The target is a DUF2147 domain-containing protein from Chitinophagaceae.

Target sequence: MKALLVSFAILTSAIAATAQDAAVGKWWTPKRDGQIEVFKATSGKYFGKLIWGKTPGKKDEKNPDPALRSRDLVGINLFTGFAYDADDKEWVDGKIYDPTSGKTYSCKLWLTDNNKVMNVRGYIGFSLLGRTEKFSRVE

Starting minibinder sequence: MSKYEQALEILRRRYGDELTERIKEYLRRILRAMLEAMGYSGEELERRVDEEARELLEDPGPLPDKEELKRYAQ

Here is the predicted structure of the unmutated complex.
């Protein structure tokens, strides 16, 4: 009995940790012109870094801060500050930076298709004023 | 039934007819302001507002709580 309970507790803990980290990994952008790596920072929040782009050397030229306009797009965080919401199984309260417009939007994301599709919804104010884009897991 | 009408039925079941109409009108007002800032005007503006509003409502993502939504649709 005790051995069975310990095994159950260990499995339950592993499942819970995997659930909140399910978004971690590499993801194709909707048009497959870039890859974003989602990772969990030491703060416990989730971020997404642009790790590859179809156009080599593309710069962050639309950034509202002139000092940042010469930086490469590859290497910057496009997803920032997401917190996992276990009740809704979503990553919420994050931001998404759109380098084509230089604008940053409120953002939430959730997974579908056995965690192979990441739905990323950027919005203004409330979530109905937004758009959902589908990212595909690399691998 | 069209995709748009199906989407509206889901919203009406969740929020009721009155709140759903207020949501539609609020979205149209914000979209109009954004499209005007981009340089659209006249009939092209209204056509774009109609198209964008339809697209937003056809793919709303996870639906927010009714109480949260009432704050925006005042």
């Amino acid at each position: 009995m005790k051995a069975l309970l310990v095994s159950f507790a260990i499995l339950t803990s592993a499942i819970a940790a995997t659930a909140q980290d399910a978004a971690v990994g590499k993801w194709w952008t909707p048009k497959r012109d870039g890859q974003i790596e989602v990772f969990k920072a030491t703060s416990g929040k989730y971020f997404g870094k642009l790790i590859w782009g179809k156009t080599p050397g593309k710069k962050d030229e639309k950034n509202p801060d002139p000092a940042l306009r010469s930086r490469d797009l590859v290497g910057i965080n496009l997803f920032t500050g997401f917190a996992y919401d276990a009740d809704d199984k979503e990553w919420v309260d994050g931001k998404i930076y759109d380098p084509t417009s230089g604008k940053t939007y409120s953002c939430k994301l959730w997974l579908t298709d056995n965690n192979k599709v990441m739905n990323v919804r950027g919005y203004i104010g409330f979530s109905l004023l937004g758009r959902t884009e589908k990212f595909s897991r690399v691998e | 039934m069209s995709k748009y009408e199906q989407a509206l039925e889901i919203l009406r079941r969740r929020y009721g007819d009155e709140l759903t109409e207020r949501i539609k009108e609020y979205l149209r007002r914000i979209l109009r302001a954004m499209l005007e800032a981009m340089g659209y005007s006249g009939e092209e503006l209204e056509r774009r507002v109609d198209e964008e509003a339809r697209e937003l409502l056809e793919d709303p993502g996870p639906l927010p709580d009714k109480e949260e939504l009432k704050r925006y649709a005042q």

All structures and effects described here are predictions from a structural model, plausible but not verified by measurement.

## Round 1: L56F

Leu56, in the binder's third helix, rests against target Leu129 and Gly130. With L56F, predicted affinity rises, and the edit is kept.

The binder shifts, and Phe56 also reaches target Tyr105, Ile124 and Arg131, with a backbone hydrogen bond to Gly130. Binder Leu11 now meets target Leu128, while binder Glu52 loses its salt bridge to target Arg131. The larger ring probably fills this mostly hydrophobic patch better.

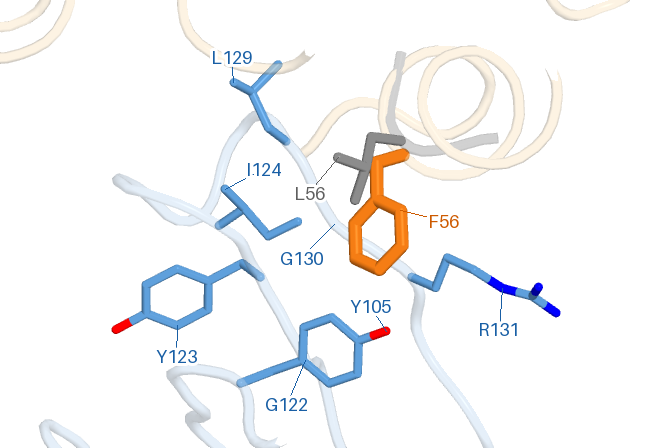
L56F near target Tyr105, Ile124 and Leu129, with the old binder laid onto the new pose, the old side chain gray, the new one orange and target residues blue. In every panel, a dashed line is a polar contact in that particular model; only those that persist from model to model count as bonds in the text.

## Round 2: L11D and E55Q

Binder Leu11, in the first helix, touches target Leu128, and binder Glu55, in the third, pairs with target Arg131. Together, L11D and E55Q are predicted to be very damaging, and both are dropped.

No reliable bound structure emerges. A charge beside a hydrophobic side chain, a lost salt bridge or both could be responsible.

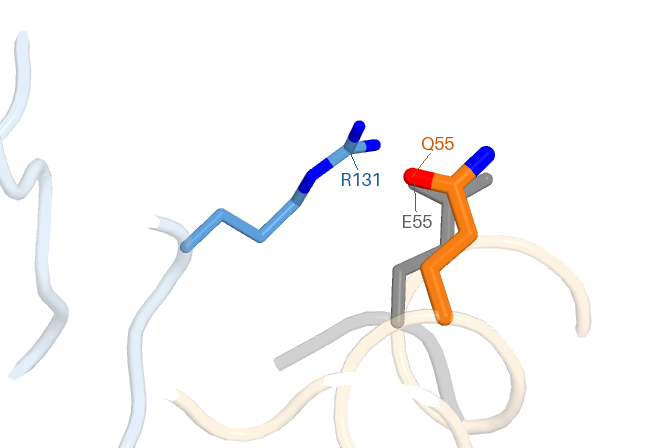
E55Q beside target Arg131, with the variant laid onto the earlier pose.

## Round 3: A73L

Ala73, in the binder's fourth helix, has no consistent contact with the target. Predicted binding is much stronger with A73L, which joins Phe56 in the best design so far.

Leu73 lies against target Phe126, although binder Pro64 leaves target Leu128. Covering more of the aromatic ring in this target loop likely explains the gain.

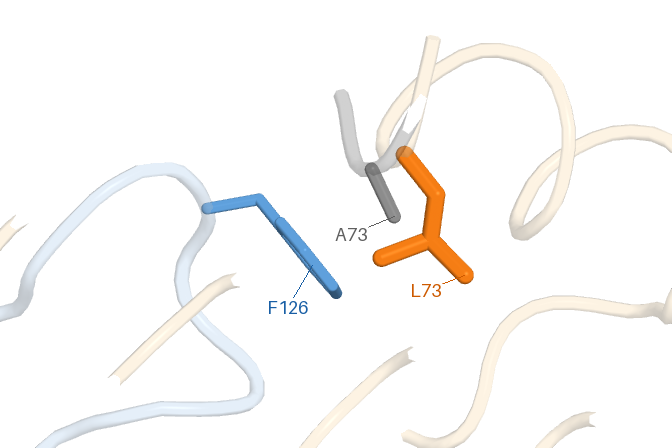
A73L beside target Phe126.

## Round 4: F56L and L73P

F56L removes the binder's ring from the patch around target Tyr105 and Ile124, and L73P replaces the leucine touching target Phe126. Predicted affinity falls sharply, so neither edit stays.

The binder cannot be placed with confidence. Proline may distort the helix end while leucine underfills the patch, but their effects are not separated here.

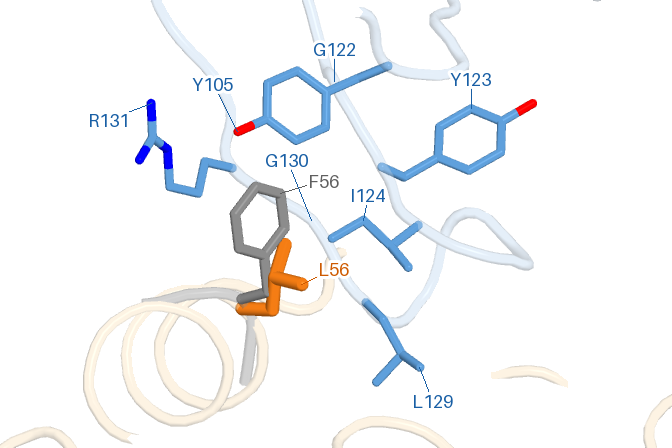
F56L near target Tyr105, Ile124 and Leu129, with the variant laid onto the earlier pose.

## Round 5: L11V and Y72L

Binder Leu11 contacts target Leu128, and binder Tyr72, in the fourth helix, contacts target Phe126. L11V with Y72L is predicted to be tolerated, with no clear gain, and the pair is not adopted.

Leu72 still touches target Phe126, whereas Val11 has no steady partner. Binder Leu63 now meets target Leu128, and binder Asp59 hydrogen-bonds to the backbone of target Thr132, which may compensate.

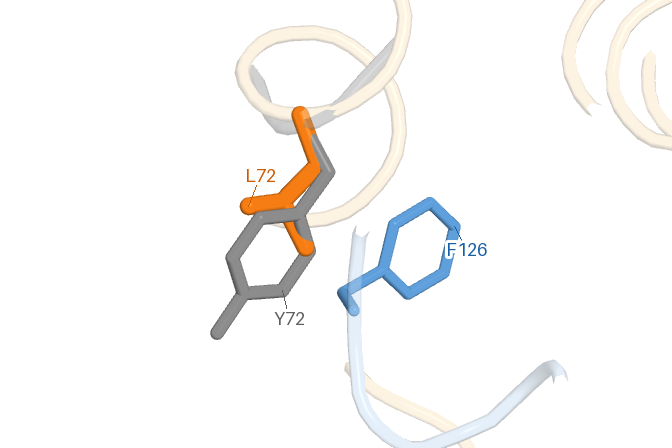
Y72L beside target Phe126.

## Round 6: L27A and E52F

Leu27, in the binder's second helix, sits against target Ile124 and Leu129. Glu52, in its third, forms a salt bridge with target Lys103. With L27A and E52F, predicted affinity decreases greatly, and the variant is set aside.

Ala27 retains only the Leu129 contact, and Phe52 lies along target Lys103 without pairing its charge. Either the lost salt bridge or the reduced packing could account for the decline.

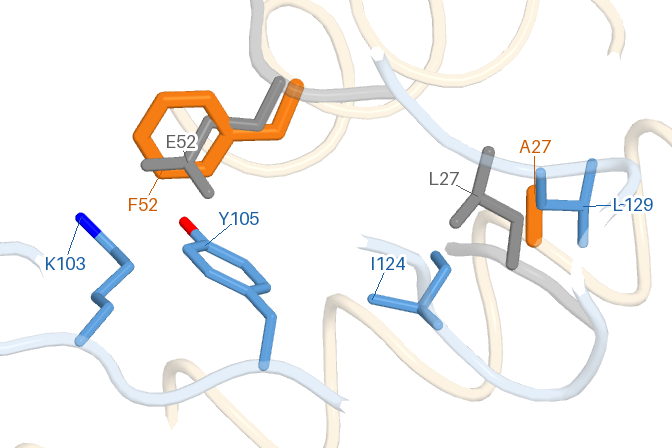
L27A and E52F with target Lys103, Tyr105, Ile124 and Leu129.

## Round 7: P60L

Pro60, in the loop after the binder's third helix, only grazes target Arg121 and Leu128. P60L leaves predicted affinity about the same, and proline stays.

Leu60 settles against target Leu128, and binder Asp59 gains contacts with target Arg131 and Thr132. Binder Leu11 and Leu57 lose target Leu128 and Leu129, respectively, so gains and losses may cancel.

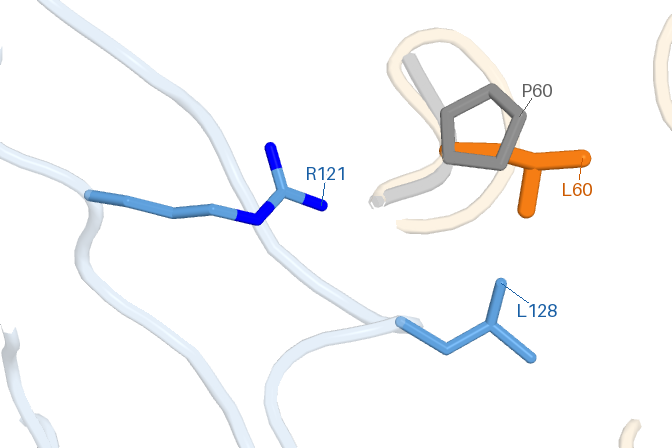
P60L beside target Arg121 and Leu128.

## Round 8: G61D

Gly61, in the same binder loop, makes a backbone-to-backbone hydrogen bond with target Leu128. Predicted binding is far weaker with G61D, which is discarded.

The model finds no dependable pose. Glycine may allow a close approach or a backbone shape that aspartate cannot match.

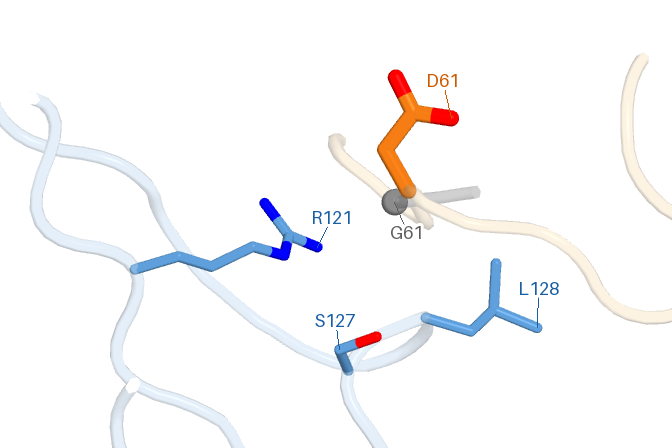
G61D near target Arg121, Ser127 and Leu128, with the variant laid onto the earlier pose.

## Round 9: F56L

Binder Phe56 spans target Tyr105, Ile124 and Leu129 through Arg131. F56L, now made alone, causes a steep fall in predicted affinity, and phenylalanine remains.

The bound arrangement becomes uncertain even with binder Leu73 present, suggesting that the ring anchors the interface.

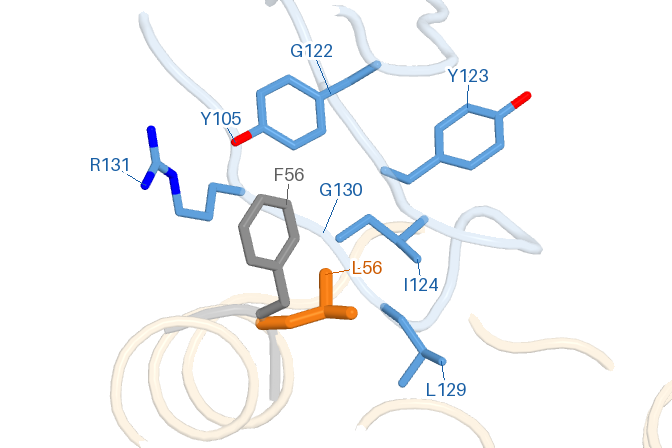
F56L near target Tyr105, Ile124 and Arg131, with the variant laid onto the earlier pose.

## Round 10: L27F

L27F enlarges the binder side chain that touches target Ile124 and Leu129. It is predicted to be highly damaging and is not kept.

There is no trustworthy pose to read contacts from. The ring may be too bulky for the space between the binder helix and the target loop.

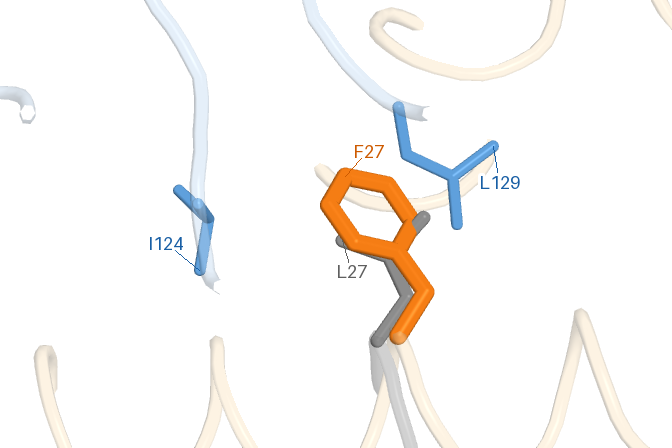
L27F beside target Ile124 and Leu129.

## Round 11: P62R

Binder loop residue Pro62 lightly brushes target Lys108, Ser127 and Leu128. Predicted affinity decreases sharply with P62R, so proline is retained.

No convincing complex results, and the old contacts are too slight to explain it. Proline may hold the loop in shape, or arginine may be repelled by nearby positive target residues.

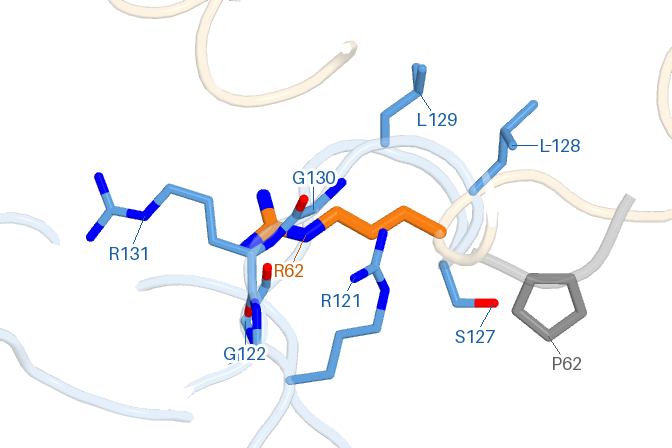
P62R near target Arg121 and Ser127 through Thr132, with the variant laid onto the earlier pose.

## Round 12: L11Y and L27A

Binder Leu11 touches target Leu128, while binder Leu27 touches target Ile124 and Leu129. With L11Y and L27A, predicted affinity increases, and both enter the best design so far.

Tyr11 keeps the Leu128 contact, Ala27 only skims its partners, and binder Asp59 gains a hydrogen bond to the backbone of target Thr132. A larger side chain and a smaller one may fit well together, though neither can be credited alone. Alanine is evidently acceptable alongside Tyr11, which casts suspicion on E52F in round 6 without proving its role.

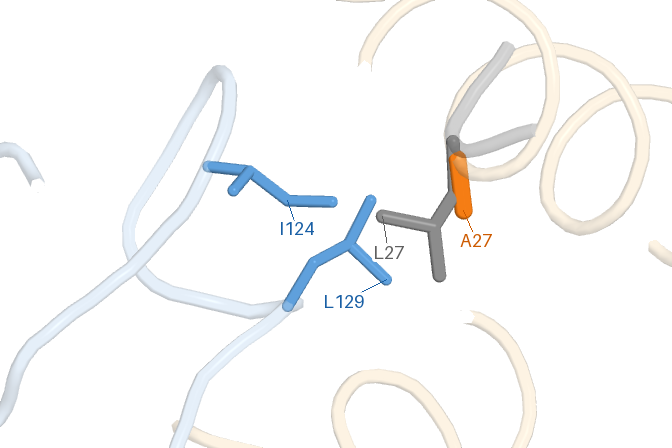
L27A beside target Ile124 and Leu129.

## Round 13: D59Y

Binder loop residue Asp59 forms a salt bridge and a backbone hydrogen bond with target Arg121, besides its bond to target Thr132. D59Y makes predicted binding much weaker and is rejected.

Tyr59 preserves only the backbone bond to Arg121. The short, negatively charged side chain seems to matter because it serves both target residues at once.

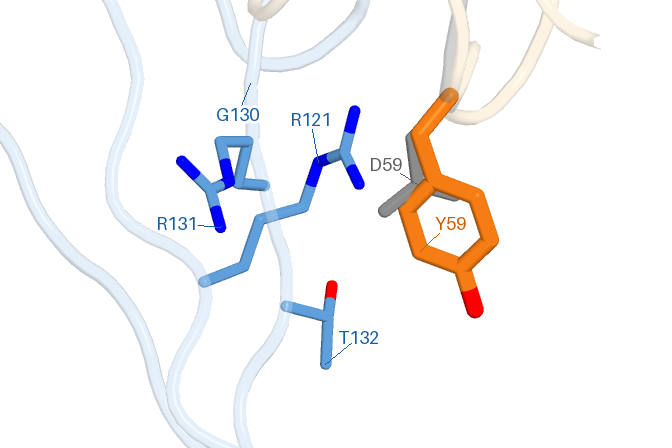
D59Y with target Arg121, Gly130, Arg131 and Thr132.

## Round 14: A27I

Binder Ala27 is in marginal contact with target Ile124 and Leu129. Predicted affinity falls steeply with A27I, so alanine stays.

Ile27 hardly reaches target Leu129, and binder Met34 loses target Tyr105. The branched side chain may disturb how the second helix sits while adding no useful packing.

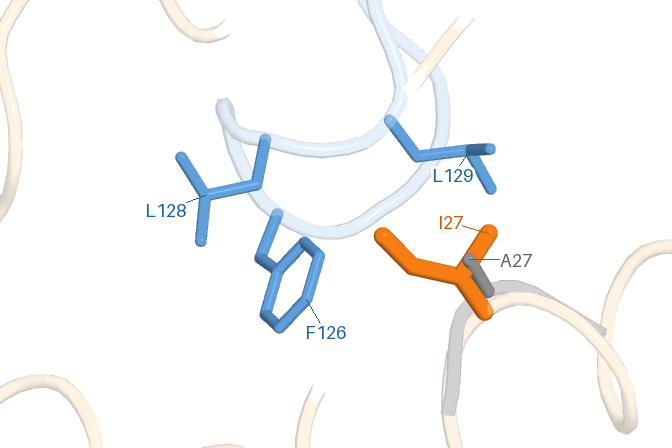
A27I near target Phe126, Leu128 and Leu129, with the old binder laid onto the new pose.

## Round 15: F56L

In the binder carrying Tyr11 and Ala27, Phe56 contacts target Tyr105, Ile124, Leu129 and Gly130. F56L is predicted to be severely damaging here too and is dropped.

Leu56 holds the other contacts but misses target Tyr105, and binder Glu55 loses its salt bridge to target Arg131. This supports the idea that the ring's reach matters.

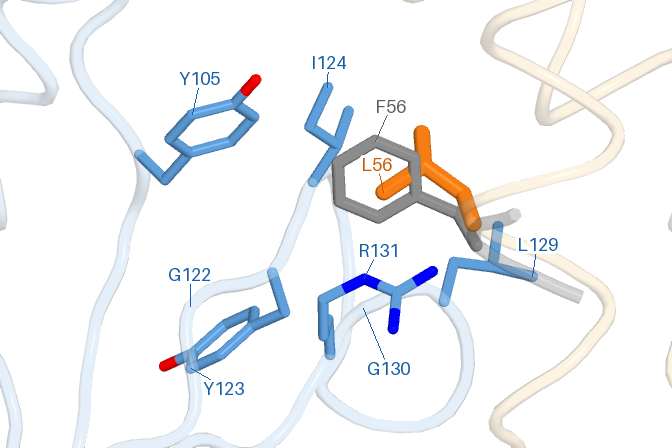
F56L with target Tyr105, Ile124, Leu129, Gly130 and Arg131.

## Round 16: P60I

P60I replaces the binder proline that brushes target Arg121 and Leu128. Predicted binding is far weaker, and the edit is not adopted.

Ile60 only grazes target Arg121, and binder Gly61 loses its backbone bond to target Leu128, despite new packing elsewhere. Since leucine is tolerated in round 7, albeit in an earlier design, the cause may be isoleucine's branching next to the backbone more than the loss of proline.

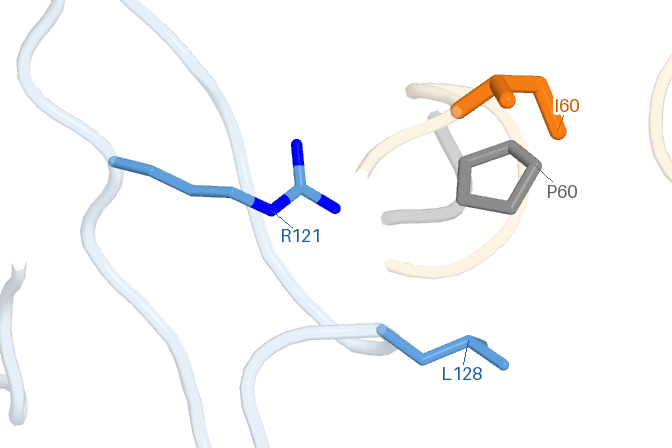
P60I beside target Arg121 and Leu128.

## Overall best design

The best design comes from round 12 and carries L11Y, L27A, L56F and A73L. Its predicted binding is much stronger than that of the start, and its interface is confidently modelled.

Final sequence: MSKYEQALEIYRRRYGDELTERIKEYARRILRAMLEAMGYSGEELERRVDEEAREFLEDPGPLPDKEELKRYLQ

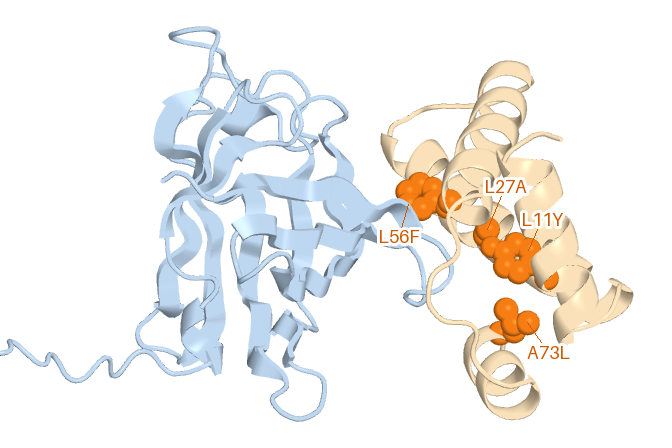
The final complex, with the target pale blue, the binder pale orange and side chains that differ from the start as orange spheres.

## What this target wants

The predictions favor hydrophobic cover for the target loop from Ile124 to Leu129 and for nearby Tyr105. The clearest preference is an aromatic ring at binder position 56. Binder Tyr26, Leu69 and Tyr72 surround target Phe126, while binder Ile30 and Leu31 cover target Ile124. Leucine is strongly favored over alanine at binder position 73, although its Phe126 contact is not evident in the final complex. Binder Tyr11, against target Leu128, does well paired with a small Ala27.

Around this core, the models favor acidic binder residues facing basic target ones: Asp59 with Arg121 and, less certainly, Glu52 with Lys103 and Glu55 with Arg131. The binder loop fares best keeping Gly61 and Pro62, with proline or leucine at position 60.

In the binder, the predictions argue against leucine at 56, phenylalanine or isoleucine at 27, tyrosine at 59, isoleucine at 60, aspartate at 61 and arginine at 62.